# Reading an interface: a minibinder against a DUF1835 domain protein

The target in these notes is a DUF1835 domain-containing protein from *Vibrio*. The binder is a minibinder of 70 residues. All structures and all verdicts on binding below came from computation; nothing was measured at the bench.

Target: MQSYQDLERDGDYVVWVGQSVDEQLMLRLLCSVLPEHSLFLADVTTGQLDKGTIPIVGACSTKELTSVIPVPIDIFQQAKLAKEWDSILVCRNMVRTWNGSAIVSHDETFFDEALLSAIGSRVCVAAEAIGRVLGDYVGQVGDTFLCYRLRVLILKGIVCAVGEGPLFRSQLSLAL

Starting design: NKVLEKILEEYKDYDVYVSERRNRRGFLVYIVTAFDKDDNFVGIILIFIKDGITVMIYKSDGSKYVFRVD

Backbone model:
């Protein structure tokens, strides 16, 4: 059901972003679907962050977030970001990462090497291997996608999985 | 670590495994994996330690939580 909100012009919107690919994708989506609105960018990396802060909106304290001063997104930048979203929609690559300045698209196998590296030369529990990749690529990939790739690697015989329980509990090793 | 202890207490009714490593950015990371009585995956909790503490939770239903502990 279409709501009146789809047809109404509201006041200014503040878009919060950090160094995660999902935040940067959301910014581009909003620029695309709200072309008639004034948008402000609140980038956490411009704030007064403690040295140990992971620069993702949800990982910032209230004090750190209040130090961020939103800035207007000018009309040319808003149009550029909207165009980037349109390009993302037609891109067939399944994986996207944020490199600090741009969204980069990759083949679906992009994180496979990281998974294989996390398993290593010794037997490893699947949940731990996935956790290691999540910890190394904060804000770039989720556990559901890594689980999918792990299943593919097992199906292809690149990874051996032993155990009667669920995949996450399986003991993994690299095939010879 | 008080945050790790609080997480282990919250998950006391689950089968929980803890490992520790240093990630590529130099954070000390506790990787906590939890399973229920039927051996179903419940979630992965990452505790990042470097000057401050950040917790990231990846639940079996696909939900994700991120928060800072001062």
């Amino acid at each position: 059901m279409q709501s009146y909100q789809d047809l109404e012009r509201d006041g200014d919107y503040v878009v919060w972003v950090g160094q995660s690919v999902d935040e940067q994708l959301m910014l581009r989506l909003l620029c695309s679907v709200l072309p008639e609105h004034s948008l402000f960018l609140a980038d956490v990396t411009t704030g007064q962050l403690d040295k140990g802060t992971i620069p993702i909106v949800g990982a910032c304290s209230t004090k750190e977030l209040t130090s961020v001063i939103p800035v207007p997104i000018d009309i040319f930048q808003q149009a550029k970001l909207a165009k980037e979203w349109d390009s993302i929609l037609v891109c067939r690559n399944m994986v996207r990462t944020w490199n600090g300045s741009a969204i980069v698209s990759h083949d679906e196998t992009f994180f496979d090497e990281a998974l294989l590296s996390a398993i290593g030369s010794r037997v490893c529990v699947a949940a731990e291997a996935i956790g290691r990749v999540l910890g190394d690529y904060v804000g770039q990939v989720g556990d559901t996608f890594l689980c999918y790739r792990l299943r593919v690697l097992i199906l292809k015989g690149i990874v051996c999985a032993v155990g009667e329980g669920p995949l996450f509990r399986s003991q993994l090793s690299l095939a010879l | 670590n008080k945050v790790l202890e609080k997480i282990l207490e919250e998950y006391k009714d689950y089968d929980v495994y803890v490992s520790e490593r240093r990630n590529r950015r130099g954070f000390l990371v506790y990787i906590v994996t939890a399973f229920d009585k039927d051996d179903n995956f419940v979630g992965i909790i990452l505790i990042f330690i470097k000057d401050g503490i950040t917790v990231m939770i990846y639940k079996s239903d696909g939900s994700k939580y991120v928060f800072r502990v001062d």

The starting binder laid a five-stranded sheet against target helices and nearby loops. Strand 1 carried most of the polar contacts: Asp15 and Tyr17 met the target's Arg169, while Arg21 sat between the target's Arg132 and Asp136. Strands 2 and 3 supplied a nonpolar middle, with Phe35 and Ile44 against the target's Phe168, and Phe48 against its Ile54 and Val138. On strand 5, Arg68 formed salt bridges with the target's Asp50 and Glu64.

Each mutant was compared with the baseline, meaning the best design so far, and replaced it only if predicted to bind better.

## The middle of the sheet and the Arg132–Asp136 patch

The first mutant was Ile44→Pro + Asp70→Tyr. Ile44, on strand 3, packed against the target's Ala127, Ile130 and Phe168; Asp70, at the chain's end, only grazed its Ser61. The mutant scored far below the baseline, which stayed in place. The model could not settle on a placement for either new residue. Proline lacks the backbone N–H that strand pairing uses, so it may have disturbed the sheet.

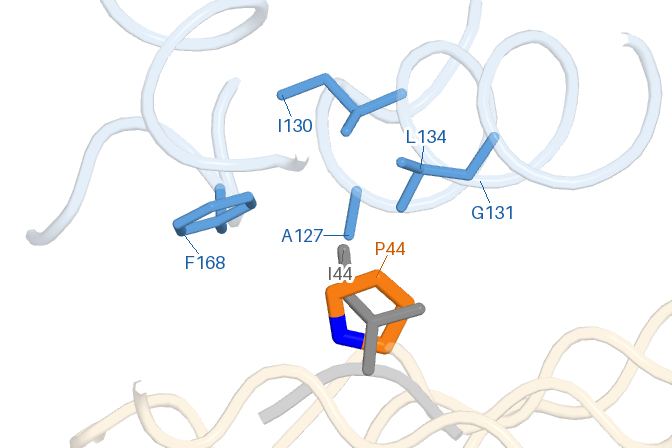
Close-up of Ile44→Pro, with the old side chain gray, the new one orange and the target's Ala127, Ile130, Gly131, Leu134 and Phe168 blue. In every panel, a dashed line is a polar contact in that particular model; only those that persist from model to model count as bonds in the text.

Next came Arg21→Tyr + Phe41→Leu + Lys50→Arg. Arg21 had a salt bridge with the target's Asp136 but also lay near the like charge of Arg132. Phe41, in a loop, packed on the target's Phe168, and Lys50 made slight contact with its Gly52. This mutant came out ahead in the prediction and became the baseline. Tyr21 packed on the target's Arg132 and Asp136 and hydrogen-bonded to both; Leu41 kept Phe168, and Arg50 packed on Gly52. Removing a positive charge from beside Arg132 may have helped, though the three substitutions were not separated.

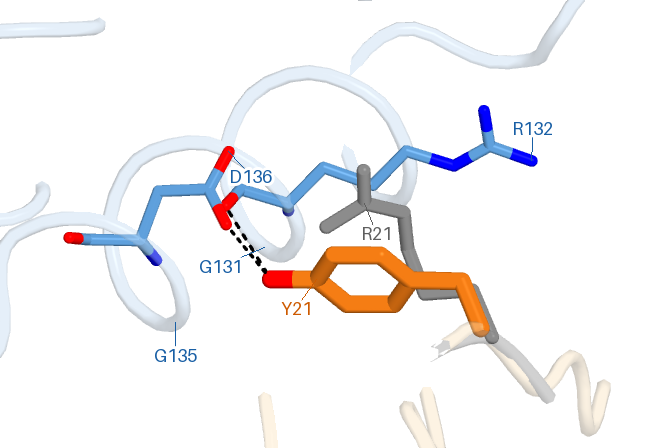
Close-up of Arg21→Tyr with the target's Gly131, Arg132, Gly135 and Asp136.

## Around Phe168 and Arg169

The third mutant combined Phe35→Trp + Leu46→Phe + Asp51→Asn + Phe67→His. Phe35, on strand 2, packed on the target's Phe168 and Arg169, and Leu46, on strand 3, on its Gly131 and Leu134. Asp51 and Phe67 were marginal. Predicted affinity decreased greatly, and the baseline was kept. The binder shifted on the target: Trp35 now met Ala127 and Phe168 but not Arg169, and Tyr17 lost its packing on Arg169. The added bulk of Trp35 and Phe46 may have been hard to fit.

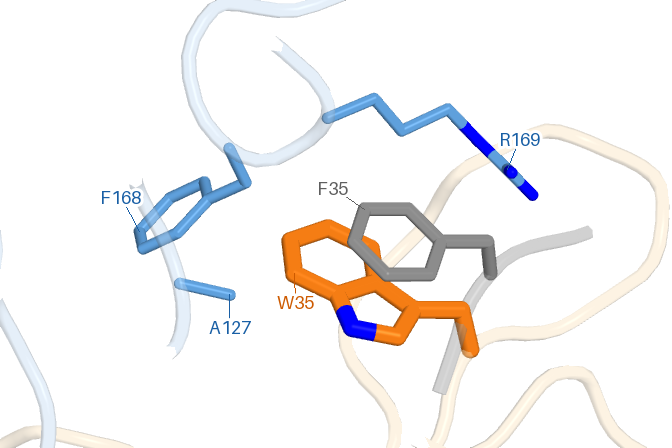
Close-up of Phe35→Trp with the target's Ala127, Phe168 and Arg169.

Arg24→Leu + Phe35→Ile + Arg68→Glu followed. Arg24, in the loop after strand 1, packed on the target's Asp136 and Tyr137 and hydrogen-bonded to both, using its backbone for Asp136. Phe35 was as before, and Arg68 held its salt bridges with Asp50 and Glu64. The mutant was computed to be strongly unfavorable and was dropped. The binder shifted again; Ile35 kept its partners, Leu24 nearly lost Asp136, and Glu68 had no steady contact. An acid at 68 would face two target acids, a likely source of repulsion.

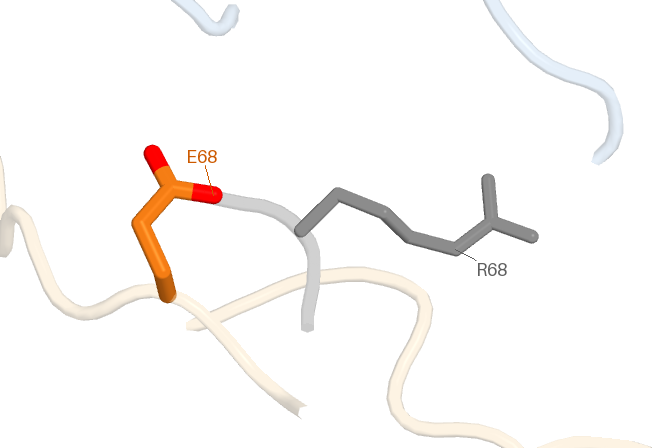
Close-up of Arg68→Glu, with the old binder laid onto the new pose and no target residue close enough to be drawn.

## Strand 3 and the Ile54 surface

The next mutant was Phe48→Met + Arg50→Lys + Thr54→Ser + Asp70→Leu. Phe48 packed on the target's Ile54, Gly135 and Val138; Thr54, on strand 4, packed on its Ile54 and Ala59. Arg50 touched Gly52, and Asp70 had no steady partner. The mutant fell far behind in the prediction, leaving the baseline unchanged. Met48 kept all three contacts, but Lys50 and Ser54 lost theirs. Serine, lacking threonine's methyl group, offers less nonpolar surface, which may have contributed.

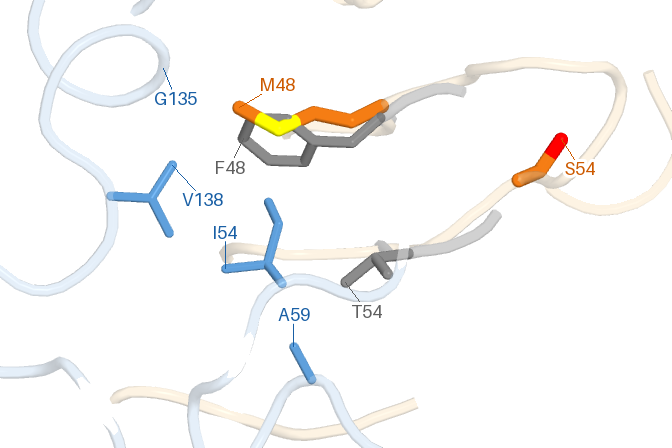
Close-up of Phe48→Met and Thr54→Ser with the target's Ile54, Ala59, Gly135 and Val138.

Phe48→Met returned in different company: Phe35→Lys + Phe48→Met + Phe67→His. The old residues touched the same target groups as before. This mutant, too, was predicted to diminish binding greatly, and it was set aside. Met48 again kept its contacts, and His67 still only brushed Gly58. Lys35 kept Arg169 but lost Phe168, and Tyr17 let go of Arg169. A second positive charge beside Arg169 probably did not help.

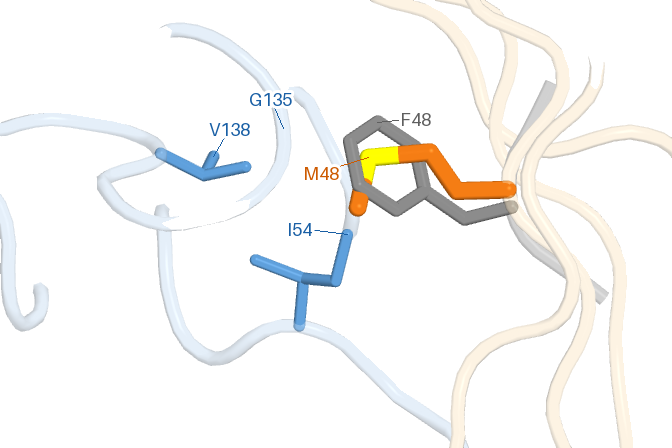
Close-up of Phe48→Met with the target's Ile54, Gly135 and Val138.

## The turn between strands 1 and 2

Here the mutant was Asn23→Ala + Arg24→Glu + Phe27→Val + Asn40→Ser. Asn23 hydrogen-bonded to the backbone of the target's Gly135, Arg24 held Asp136 and Tyr137, and Phe27 packed on Gly52 and Ile54. Asn40 was a slight neighbor of Pro166. The mutant scored below the baseline and was not adopted. Ala23 barely reached the target, Glu24 and Val27 had no steady contact, and Ser40 changed little. Glu24 would place a negative charge near Asp136, a plausible part of the loss.

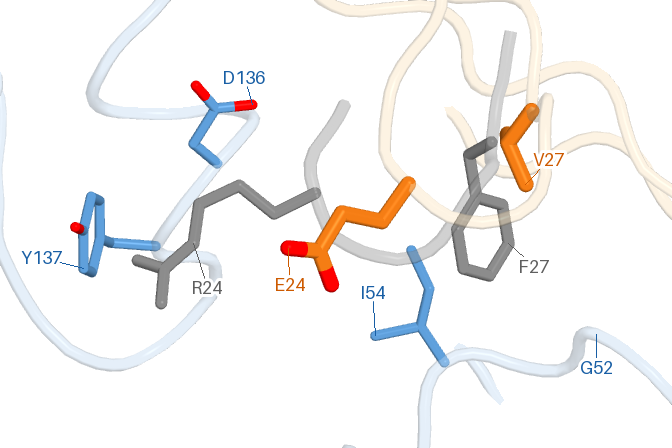
Close-up of Arg24→Glu and Phe27→Val with the target's Gly52, Ile54, Asp136 and Tyr137.

Next was Ser19→Asn + Tyr21→Pro + Thr33→Asn + Leu41→Tyr. Ser19 packed on and hydrogen-bonded to the target's Glu128; Tyr21 held Arg132 and Asp136; Thr33 packed on Ala127, and Leu41 on Phe168. Predicted affinity dropped by a wide margin, so the baseline stood. Asn19 lost the hydrogen bond but kept its packing, as did Asn33. Tyr41 added a hydrogen bond to Asp143, while Pro21 had no steady contact. Proline's side chain cannot hydrogen-bond, so it could not replace what Tyr21 did.

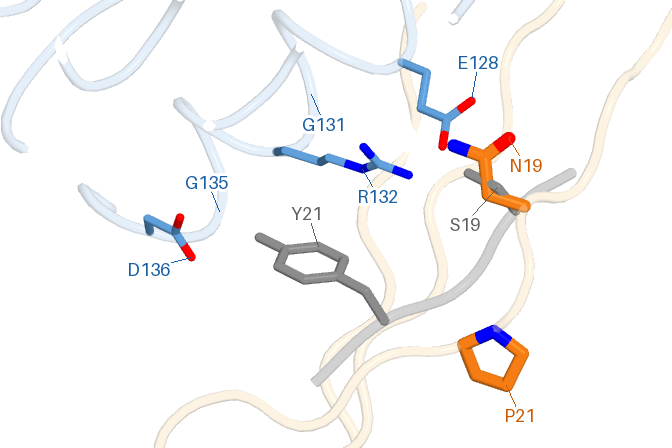
Close-up of Tyr21→Pro and Ser19→Asn with the target's Glu128, Gly131, Arg132, Gly135 and Asp136.

## Strand 5 and the Asp50–Glu64 pair

Asp38→Ala + Arg68→His came next. Asp38, in a loop, lightly touched the target's Pro166; Arg68 had salt bridges with Asp50 and Glu64 and a hydrogen bond to Thr53. The mutant came out behind in the prediction and was not carried forward. Ala38 lost its slight contact, and His68 only grazed Ala59, Cys60 and Ser61. Histidine is shorter than arginine and often uncharged, so it probably could not replace the salt bridges.

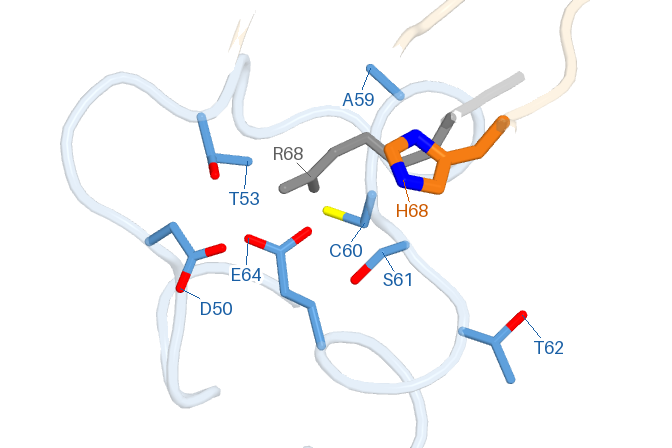
Close-up of Arg68→His with the target's Asp50, Thr53, Ala59, Cys60, Ser61, Thr62 and Glu64.

## Back across the Ile54 surface

The following mutant was Ile31→Leu + Phe48→Lys + Arg50→Gln. Ile31, on strand 2, packed on the target's Gly131 and Arg132; Phe48 covered Ile54, Gly135 and Val138; Arg50 touched Gly52. The verdict was strongly unfavorable, with no change of baseline. Leu31 packed on Glu128 and Gly131, and Gln50 kept Gly52, but Lys48 hardly met Ile54. A charged side chain suits that nonpolar surface poorly, a likely contributor.

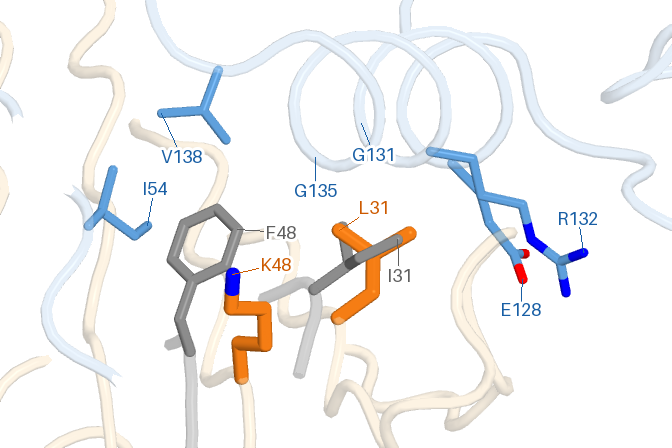
Close-up of Ile31→Leu and Phe48→Lys with the target's Ile54, Glu128, Gly131, Arg132, Gly135 and Val138.

Phe27→Tyr + Phe67→Tyr was next. Phe27 packed on the target's Gly52 and Ile54; Phe67 barely met its Gly58. The pair was predicted to boost binding and became the baseline. Tyr27 kept the packing and hydrogen-bonded to the backbone of Gly52, whereas Tyr67 touched no more than Phe67 had. Tyrosine keeps the aromatic ring and adds a polar hydroxyl, which would suit position 27, but the two substitutions were not tested apart.

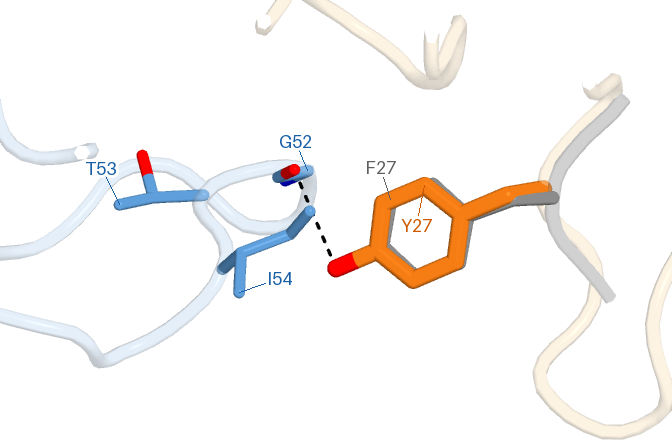
Close-up of Phe27→Tyr with the target's Gly52, Thr53 and Ile54.

The next mutant was Tyr21→Arg + Phe48→Tyr + Thr54→Gln. Tyr21 still held Arg132 and Asp136, Phe48 its three-residue patch, and Thr54 Ile54 and Ala59. It scored far below the baseline and was rejected. Tyr48 and Gln54 kept their partners, so their contacts do not explain the drop. Arg21 regained a salt bridge with Asp136 but lost the packing there and again sat near Arg132, where like charges may have cost something.

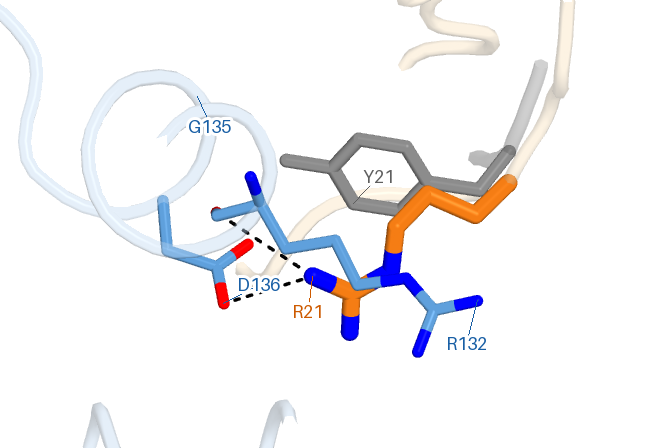
Close-up of Tyr21→Arg with the target's Arg132, Gly135 and Asp136.

## Both edges of the sheet

Tyr17→Glu + Gly52→Asn + Tyr58→Phe + Val66→Thr touched four separate places. Tyr17 packed on and hydrogen-bonded to the target's Arg169; the binder's Gly52 had no steady partner; Tyr58, on strand 4, packed on Leu134 and Asp143; Val66, on strand 5, on Gly58 and Ala59. The mutant was computed to be favorable and became the baseline. Glu17 formed a salt bridge with Arg169, Asn52 hydrogen-bonded to Thr53, and Phe58 and Thr66 kept their contacts. Opposite charges at Glu17 and Arg169 offer one plausible reason, but no single substitution can be credited.

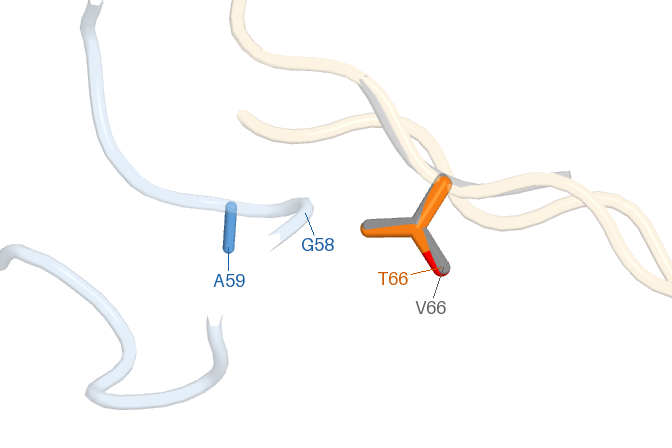
Close-up of Val66→Thr with the target's Gly58 and Ala59.

Then came Tyr21→Asn + Tyr27→His + Leu41→Glu + Phe48→Glu. The old residues covered, in turn, Arg132 with Asp136, Gly52 with Ile54, Phe168, and the patch around Ile54 and Val138. Predicted affinity decreased greatly, and the baseline survived. Asn21 kept Arg132 but lost Asp136, His27 lost all steady contact, Glu41 sat near the like charge of Asp143, and Glu48 only skimmed its old partners. A charge at 48, against a largely nonpolar surface, was probably unwelcome.

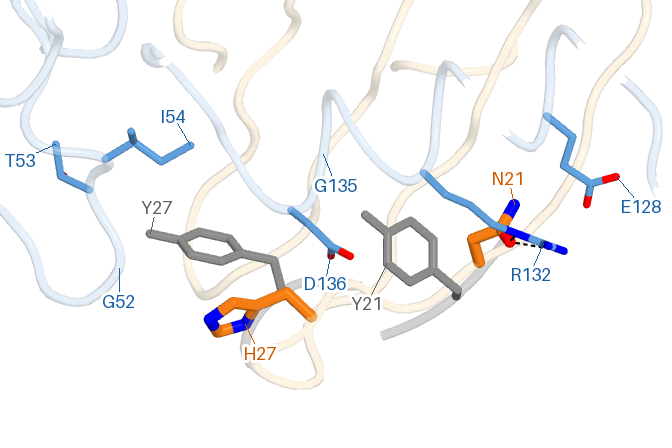
Close-up of Tyr21→Asn and Tyr27→His with the target's Gly52, Thr53, Ile54, Glu128, Arg132, Gly135 and Asp136.

Asp15→Tyr + Asn40→His + Phe48→Tyr + Asn52→Phe followed. Asp15 had a salt bridge with the target's Arg169, Asn40 was near Pro166, Phe48 was on its usual patch, and Asn52 hydrogen-bonded to Thr53. This mutant finished far behind in the prediction and was discarded. His40 packed on Pro166, Tyr48 kept its contacts, and Phe52 packed on Gly52 and Thr53. Tyr15, however, barely touched Arg169; an uncharged residue cannot replace that salt bridge, which may account for part of the loss.

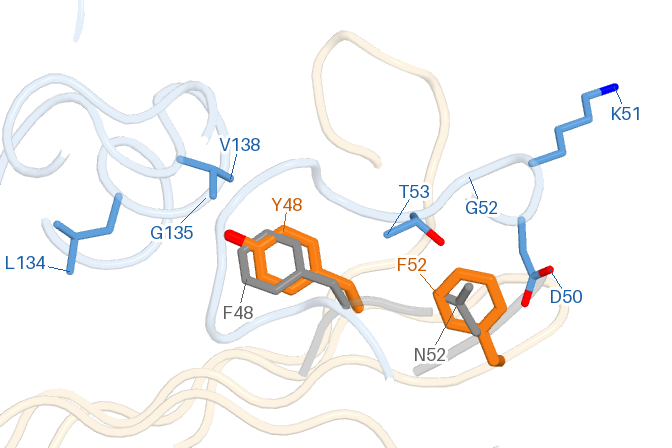
Close-up of Phe48→Tyr and Asn52→Phe with the target's Asp50, Lys51, Gly52, Thr53, Leu134, Gly135 and Val138.

Leu41→Lys + Phe58→Leu changed two nonpolar residues, one on the target's Phe168 and the other on its Leu134 and Asp143. The mutant scored level with the baseline, which was therefore retained. Lys41 kept Phe168 and added a salt bridge with Asp143, and Leu58 kept both partners. Elsewhere, Ile44 gained packing while Ser19 lost its hydrogen bond to Glu128; such a trade would fit a neutral result.

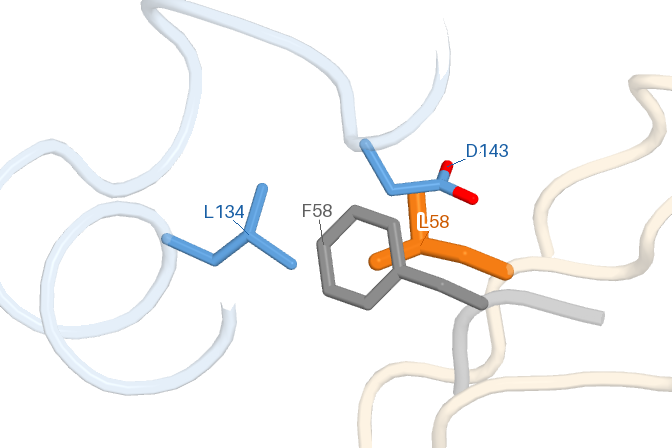
Close-up of Phe58→Leu with the target's Leu134 and Asp143.

## The best design and what this target wants

The best design was therefore the baseline set by Tyr17→Glu + Gly52→Asn + Tyr58→Phe + Val66→Thr, built on the two earlier gains. It scored far above the starting design, with a confidently predicted interface.

Best design: NKVLEKILEEYKDYDVEVSEYRNRRGYLVYIVTAFDKDDNLVGIILIFIRDNITVMIFKSDGSKYTYRVD

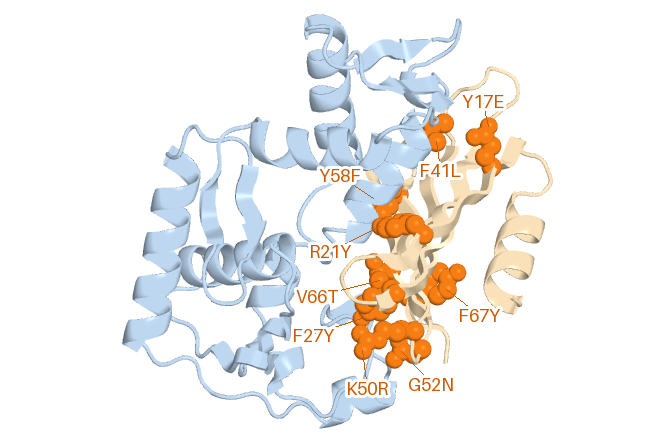
The whole final complex, with the target pale blue, the binder pale orange and the side chains that differ from the start shown as orange spheres.

The predictions favored matching charge at both ends of the interface. Near the target's Arg169, that meant acids at 15, 17 and 39, although 39 was never varied. Near Asp50 and Glu64, it meant arginine at 68; glutamate and histidine there both belonged to losing mutants.

Between these ends, the predictions favored tyrosine at 21, where it served Arg132 and Asp136 together; arginine, proline and asparagine appeared only in weaker designs. Tyrosine at 27 paired packing on Ile54 with a hydrogen bond to Gly52, while valine and histidine lost that contact. Arginine at 24 and asparagine at 23 also looked worth keeping.

The middle favored nonpolar side chains: phenylalanine at 35 and 48, and isoleucine at 44. Every replacement tried at these positions was in a losing mutant. At 48, methionine and tyrosine kept the contacts and still lost, so contacts alone do not show why. Positions 41 and 58 seemed more tolerant: leucine or lysine at 41, and phenylalanine or leucine at 58, scored alike when changed together.

What to avoid, on these predictions, is proline within the strands, charge against the Ile54 and Val138 surface, and acids facing the target's own acids. Because every mutant combined substitutions, these are well-supported guesses about single positions, not isolated effects.